The target is the 3-hydroxyacyl-[acyl-carrier-protein] dehydratase FabZ from the PVC group.

Target sequence (residues unprefixed): MSVMDINDIMGILPHRYPFLLVDRITELDLENQKIVGYKNLTFNEPYFQGHFPGEPIMPGVKQLEAMAQVAGILLNKIKDREGAIAYFMAIDKAKFRRKVVPGDCLRMEIEITRMRSRMATVSGKAYVDNEIASQADLMFGYGA

Starting antibody Fv (heavy chain H:, light chain L:, each numbered sequentially): VH: QVQLQESGPGLVKPSETLSLTCTVSGFTEKKYADHWVRQAPGKGLEWLGVIHYTEQIKYNTPFTSRLTISVDTSKNQFSLKLSSVTAADTAVYYCARVGGDYNVHWGQGTLVTVSS VL: EIVLTQSPDFQSVTPKEKVTITCRASQSVNSYLHWYQQKPDQSPKLLIKHASTLVSGIPSRFSGSGSGTDFTLTINSLEAEDAATYYCQQHFSELRTFGQGTKLEIK

Here is the predicted structure of the unmutated complex.
Amino acid sequence: MSVMDINDIMGILPHRYPFLLVDRITELDLENQKIVGYKNLTFNEPYFQGHFPGEPIMPGVKQLEAMAQVAGILLNKIKDREGAIAYFMAIDKAKFRRKVVPGDCLRMEIEITRMRSRMATVSGKAYVDNEIASQADLMFGYGA
Amino acid sequence: QVQLQESGPGLVKPSETLSLTCTVSGFTEKKYADHWVRQAPGKGLEWLGVIHYTEQIKYNTPFTSRLTISVDTSKNQFSLKLSSVTAADTAVYYCARVGGDYNVHWGQGTLVTVSS
Amino acid sequence: EIVLTQSPDFQSVTPKEKVTITCRASQSVNSYLHWYQQKPDQSPKLLIKHASTLVSGIPSRFSGSGSGTDFTLTINSLEAEDAATYYCQQHFSELRTFGQGTKLEIK
């Protein structure tokens, strides 16, 4: 059950193929500043070609980028800014707990933990089959 | 039992600032959003703005230059200031708090009249 | 801004009849639409949240349906106490909006 499909996502994020890493949003809670998004992994993802030949594994840093894109959707909805570009200021407490491979469905849960005029921090967790795959605290800036 | 109570002057002169405070008691959730809504006599509900537990604020577009919403978390209060008022700002003003899963609580409302 | 348009603006109804009120959004709000009842000199009272979820303590004669842009509030057997103004409200956008209201009166 989707709250935002890929067309909705492309209307609010500037990212495009091959760098867009979010397929759909299933929860968007503006009162509690929380969002849930999904990325389906197929063998056709361009990074599986080189990461790694003979053993396709989604890079951990791509999981962080995917979570940042899900966070960006929430932040742009809250700030009422379609297509705004945010940049990473910090990534803290990143942990990677299992491989993510072709055929997996990555569920990303993001909540805002702090918000200022030109920065925000979020807590991100990514799951495959209800098993945590990665987590991190992400800090974003705008207009720098 | 959750209670919200609006307080402030019921009469404000034109061009002055309307100032209201909402006091919240009995609310235990850590994540929420605090709203101000008004209703002119005989008219519908008009959303004025929100302040979230994260300190993010959004004002309704017509009010962005005149409206300030603020919090005092130590007193469990949030406040509204509307500057440069006219007779068109006469309304019943409501505060509301929304917790998780749209757990909403409203104040009783307070009439503010803008008159010379 | 997401505009919510209710229909009808006003309806005079007989007790025990079925009443239907509609709310149309200018763009999709998915299921993030809520229905309020307001009686004279009272605060708004939440009836239905997230399009179709009946709030605890609200009589089962009230129901809601719809998603996306078209929503309906239904009162299956009107009681005299249901005379009120009804509002839809969305929180799919950070700029929340209300419908203009539908006033129900008892014949």

Every structure and binding outcome here comes from prediction, not measurement.

The H:H52F mutant, in CDR-H2, is predicted to bind less avidly than the starting design. H:His52 rests against the target's Gln33. With phenylalanine, the complex cannot be modelled reliably, so a need for the polar imidazole ring is only an inference.

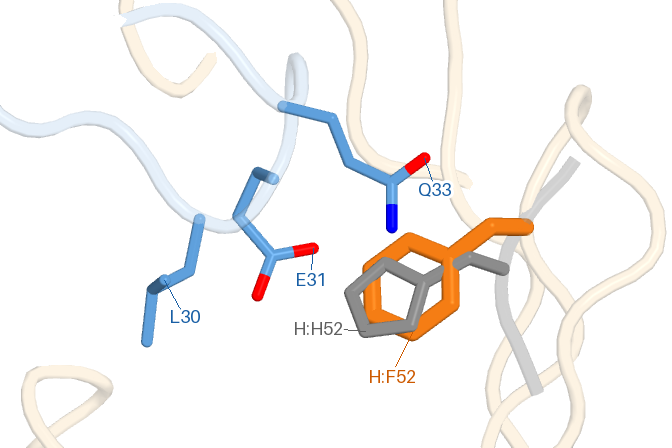
H:H52F, with the old side chain gray, the new one orange, and target Leu30, Glu31 and Gln33 blue. In every panel, a dashed line is a polar contact in that particular model; some don't hold up in repeat predictions, and the text doesn't count them.

H:H52W also pushes predicted binding downward. Tryptophan retains a ring NH but may be too bulky beside Gln33. Again, the modelled complex is too uncertain to show new contacts.

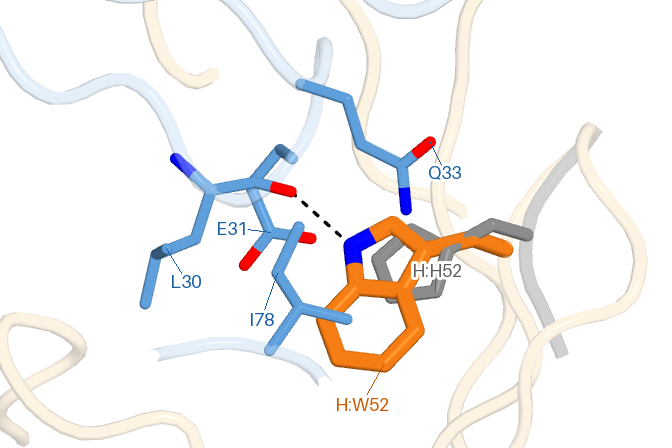
H:H52W with target Leu30, Glu31, Gln33 and Ile78.

The predicted outcome of L:F92L, in CDR-L3, is a far less stable complex. L:Phe92 lies against Val3 and Leu28, and its backbone hydrogen-bonds to Lys77. The leucine mutant has no dependable placement, but the result suggests that a smaller, nonaromatic hydrophobe is not enough here.

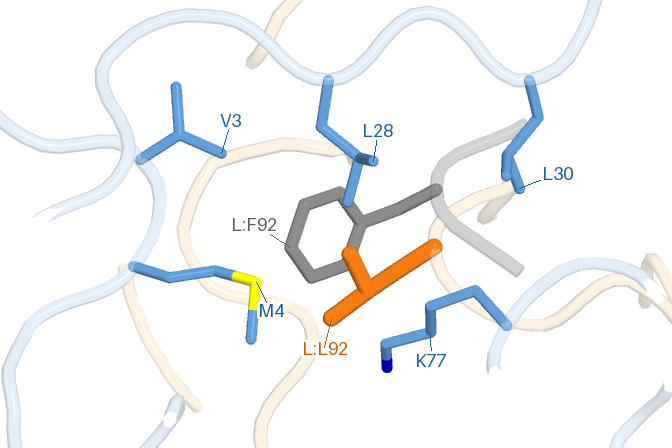
L:F92L with target Val3, Met4, Leu28 and Lys77.

The L:F92W mutant is expected to bind more avidly than the starting design. Tryptophan keeps the backbone hydrogen bond while its packing shifts from Val3 and Leu28 to Met4 and Lys77. The broader ring plausibly suits the long nonpolar stretches of those side chains. This becomes the best design so far.

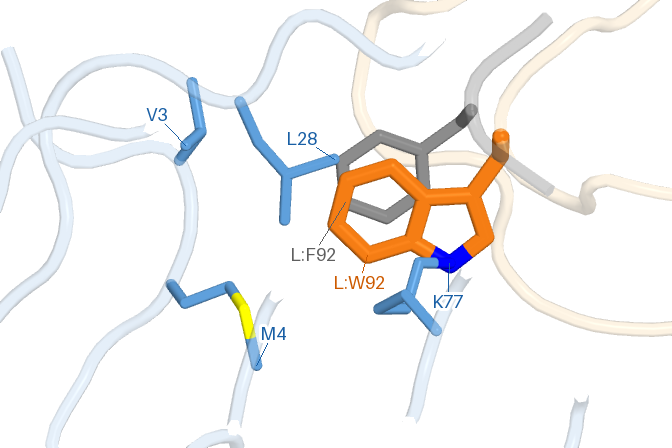
L:F92W with target Val3, Met4, Leu28 and Lys77.

On that background, H:T54N in CDR-H2 lowers predicted binding. Threonine hydrogen-bonds to Gln33 and fits against both Gln33 and Ile112, whereas asparagine keeps only the bond. H:Tyr53 also loses its bond to the Asn32 backbone, and H:Gln56 its contact with Ile78. Hydrogen bonding alone seems insufficient at this position.

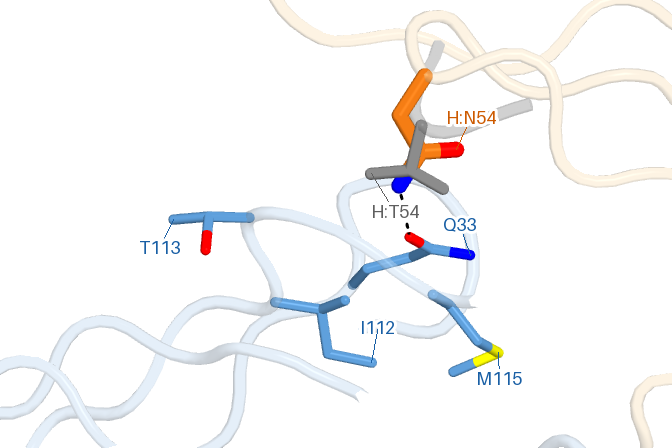
H:T54N with target Gln33, Ile112, Thr113 and Met115.

The computed effect of H:Y53F, next door in CDR-H2, is to stabilize the complex. Tyrosine hydrogen-bonds to the backbones of Asn32 and Ile112, and phenylalanine gives up both bonds while staying against Asn32. The contacts do not explain the gain, though the hydroxyl may cost more to desolvate than its bonds repay. The substitution is carried forward.

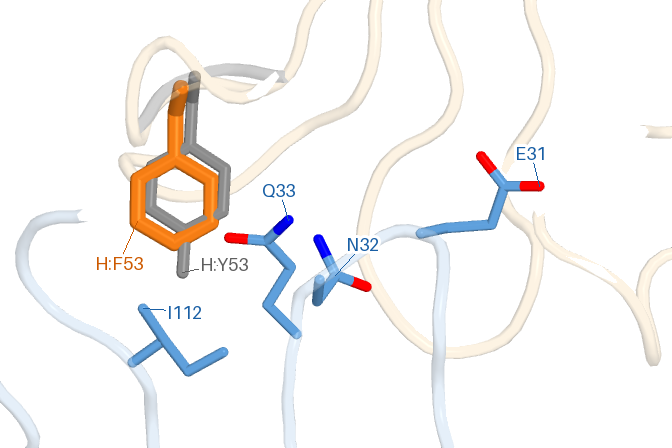
H:Y53F with target Glu31, Asn32, Gln33 and Ile112.

The L:N30D mutant, in CDR-L1, is predicted to bind less avidly than the best design so far. Both side chains touch Val3, while L:Trp92 trades packing against Lys77 for Leu28. Since aspartate and asparagine are similar in shape, the likely liability is a negative charge beside nonpolar Val3.

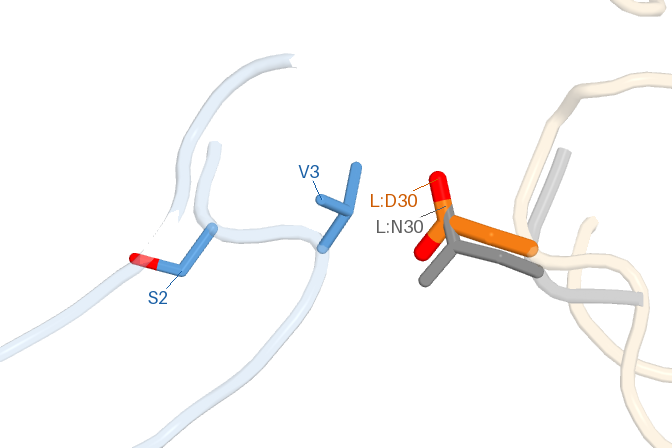
L:N30D with target Ser2 and Val3.

H:T54A moves predicted binding downward. In the best design so far, threonine hydrogen-bonds to Gln33 and nestles among the strand residues Gln33, Ile112 and Thr113. Alanine only grazes Gln33, Met115 and Arg116. It has no hydroxyl to offer and is probably too small to fill the site.

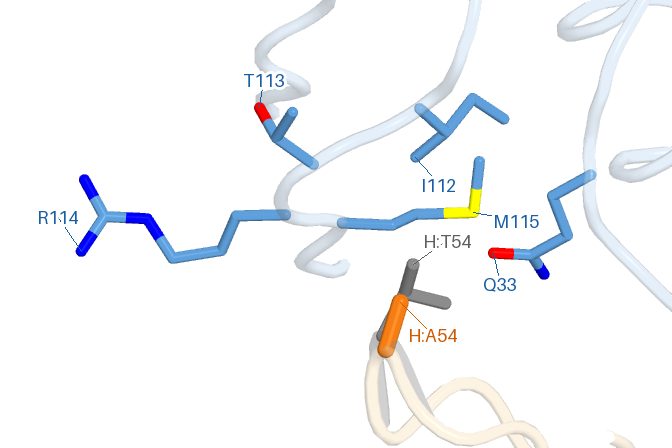
H:T54A with target Gln33, Ile112, Thr113 and Met115.

Together, H:Q56V in CDR-H2 and H:G99T in CDR-H3 destabilize the modelled complex. Valine keeps glutamine's contact with Met115 but exchanges Ile78 for Gln33. H:Gly99 brushes Asn32, while threonine there finds no lasting partner and may restrict the loop. L:Trp92 gains contact with Leu28. Neither substitution can be blamed alone, and neither is kept.

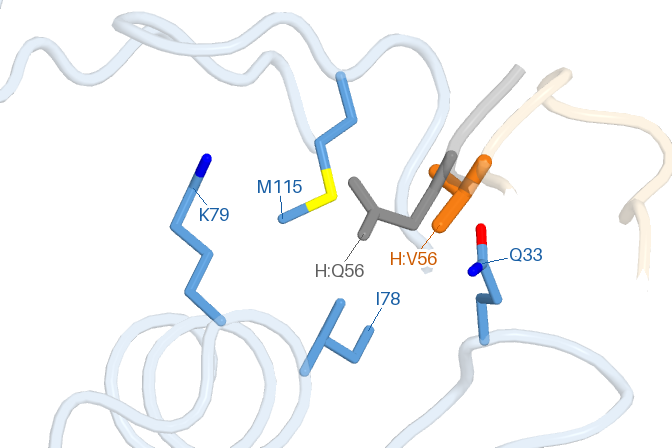
H:Q56V with target Gln33, Ile78, Lys79 and Met115.

The L:Y32D mutant, in CDR-L1, is expected to bind less avidly than the best design so far. Tyrosine covers Val3 and Leu28 and hydrogen-bonds to the Leu28 backbone. Aspartate scarcely reaches Leu28, and although L:Trp92 picks up that residue, a short, charged side chain appears poorly suited to this nonpolar patch.

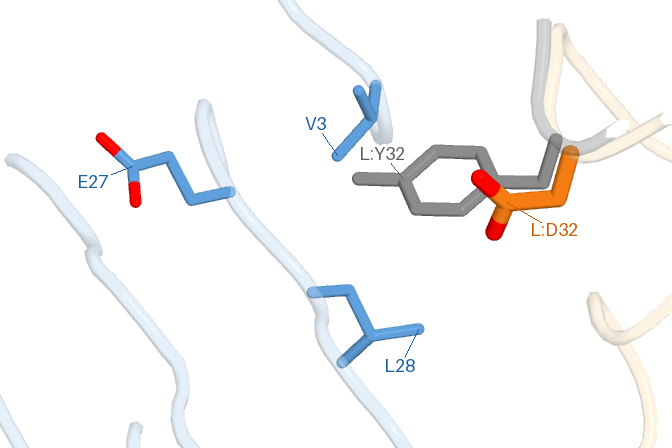
L:Y32D with target Val3, Glu27 and Leu28.

H:T54L pushes predicted binding sharply downward. Leucine still meets Ile112 and Thr113 but loses both the hydrogen bond and the packing with Gln33. H:Gln56 also loses Ile78, while L:Trp92 gains Leu28. Taken with asparagine and alanine, this suggests that the site favors threonine's compact pairing of a hydroxyl and a methyl group.

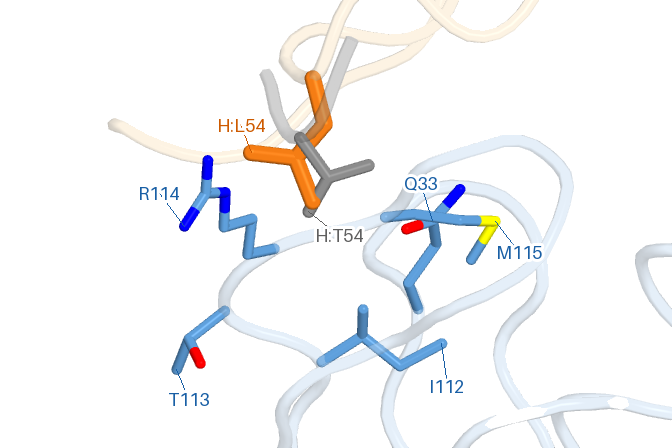
H:T54L with target Gln33, Ile112, Thr113 and Met115.

The predicted outcome of H:H52L is a greatly destabilized complex. In the best design so far, histidine hydrogen-bonds to the backbones of Leu30 and Glu31 and leans on Glu31 and Gln33. Leucine retains only the Gln33 contact, and H:Thr54 loses its packing against Gln33 and Ile112. A small polar ring seems to fit this target loop in a way that leucine, phenylalanine and tryptophan cannot.

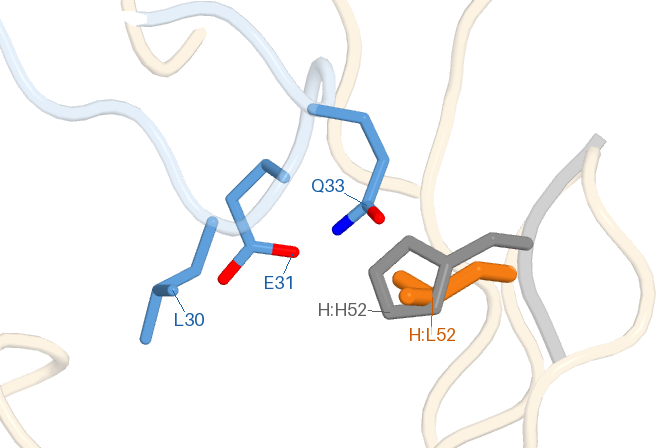
H:H52L with target Leu30, Glu31 and Gln33.

The CDR-L3 mutant combining L:W92Y and L:E94Y is predicted to bind less avidly than the best design so far. L:Tyr92 keeps tryptophan's contact with Val3 but loses both the packing and the backbone hydrogen bond with Lys77. L:Tyr94 retains glutamate's contact with Ile78 and adds Leu30. Losing Lys77 may outweigh that addition, but the two substitutions are not tested separately.

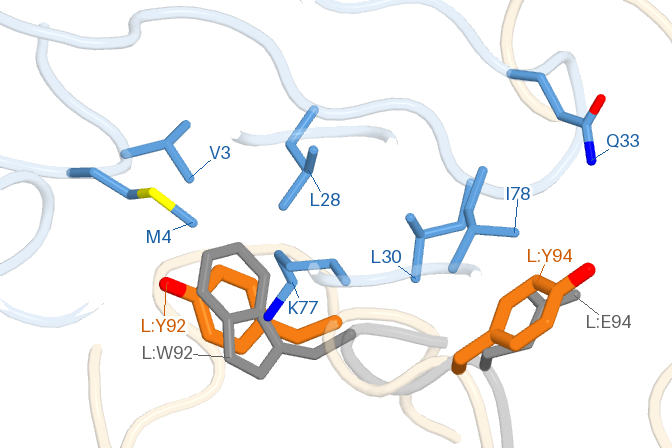
L:W92Y and L:E94Y with target Val3, Leu30, Lys77 and Ile78.

L:H91S, also in CDR-L3, pushes predicted binding upward. Histidine hydrogen-bonds to Glu31, whereas serine only skims Leu30 and Glu31, so the contacts do not account for the improvement. A smaller side chain might ease crowding around Glu31, which has several other binder partners. Serine is carried forward.

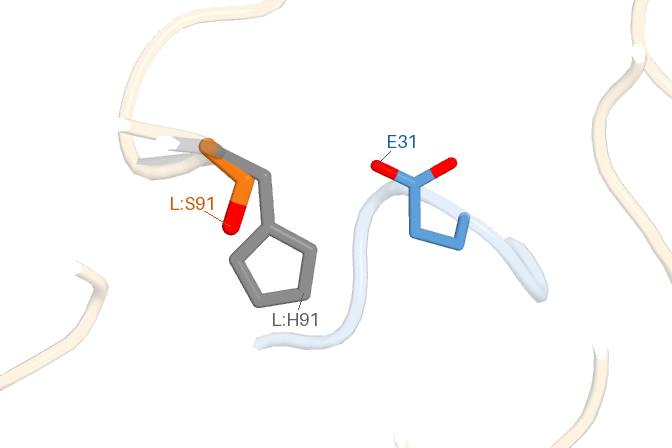
L:H91S with target Glu31.

The computed effect of H:G100K in CDR-H3 with L:N30V in CDR-L1 is a more stable complex. Lysine, like glycine, makes only glancing contact with Asn32. Valine gives up asparagine's hydrogen bond to the Val3 backbone but stays against that residue. A nonpolar partner for Val3 would fit the poorer result with aspartate, yet lysine could contribute through charge or loop shape, so the credit cannot be assigned. Both are kept.

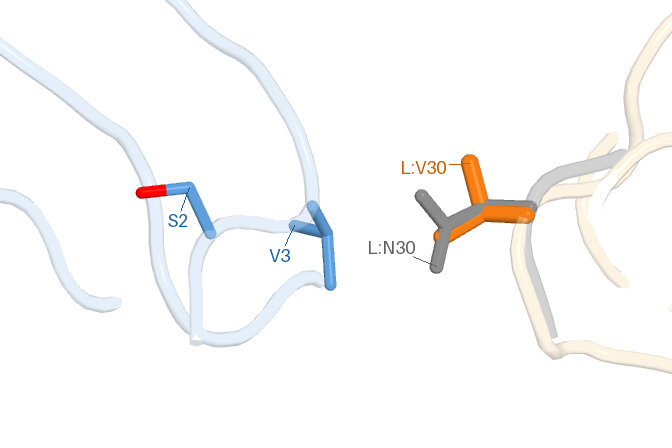
L:N30V with target Ser2 and Val3.

The best design overall carries H:Y53F, H:G100K, L:N30V, L:H91S and L:F92W. It is predicted to bind far better than the starting design, and its interface is modelled with confidence.

Its sequence: VH: QVQLQESGPGLVKPSETLSLTCTVSGFTEKKYADHWVRQAPGKGLEWLGVIHFTEQIKYNTPFTSRLTISVDTSKNQFSLKLSSVTAADTAVYYCARVGKDYNVHWGQGTLVTVSS VL: EIVLTQSPDFQSVTPKEKVTITCRASQSVVSYLHWYQQKPDQSPKLLIKHASTLVSGIPSRFSGSGSGTDFTLTINSLEAEDAATYYCQQSWSELRTFGQGTKLEIK

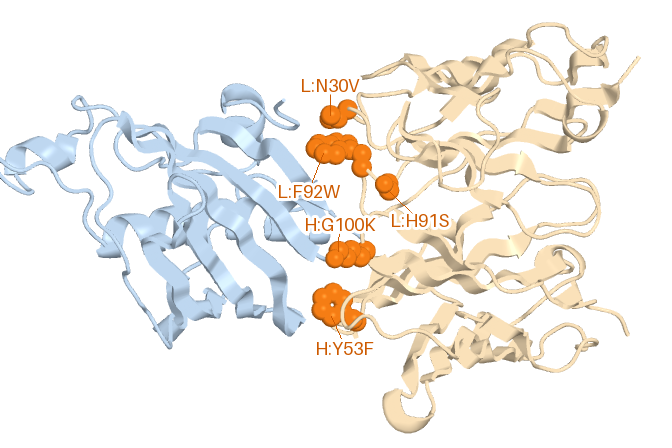
The whole final complex, with the target pale blue, the binder pale orange, and side chains that differ from the start as orange spheres.

The predictions favor a binder that surrounds the target's Leu30 to Gln33 segment with closely fitted side chains. Glu31 takes a salt bridge from L:Arg96, a hydrogen bond from H:His35, and packing from H:Ala33, H:Val98 and H:Tyr102. H:His52 supplies a small polar ring for the loop backbone, H:Phe53 a nonpolar ring for Asn32 and Gln33, and H:Thr54 both a bond to Gln33 and packing against Ile112. Nearby, H:Lys31 pairs with Glu111, and a small residue, L:Ser91, is preferred over histidine.

Across Val3, Met4, Leu28 and Lys77, the predictions favor large aromatics, L:Tyr32 and L:Trp92, with an uncharged neighbor such as L:Val30. H:Gln56 and L:Glu94 flank Ile78 on the target helix. The substitutions to avoid, on these predictions, are aspartate facing Val3 or Leu28, a smaller side chain in place of L:Trp92, and replacements for H:His52 or H:Thr54, especially leucine.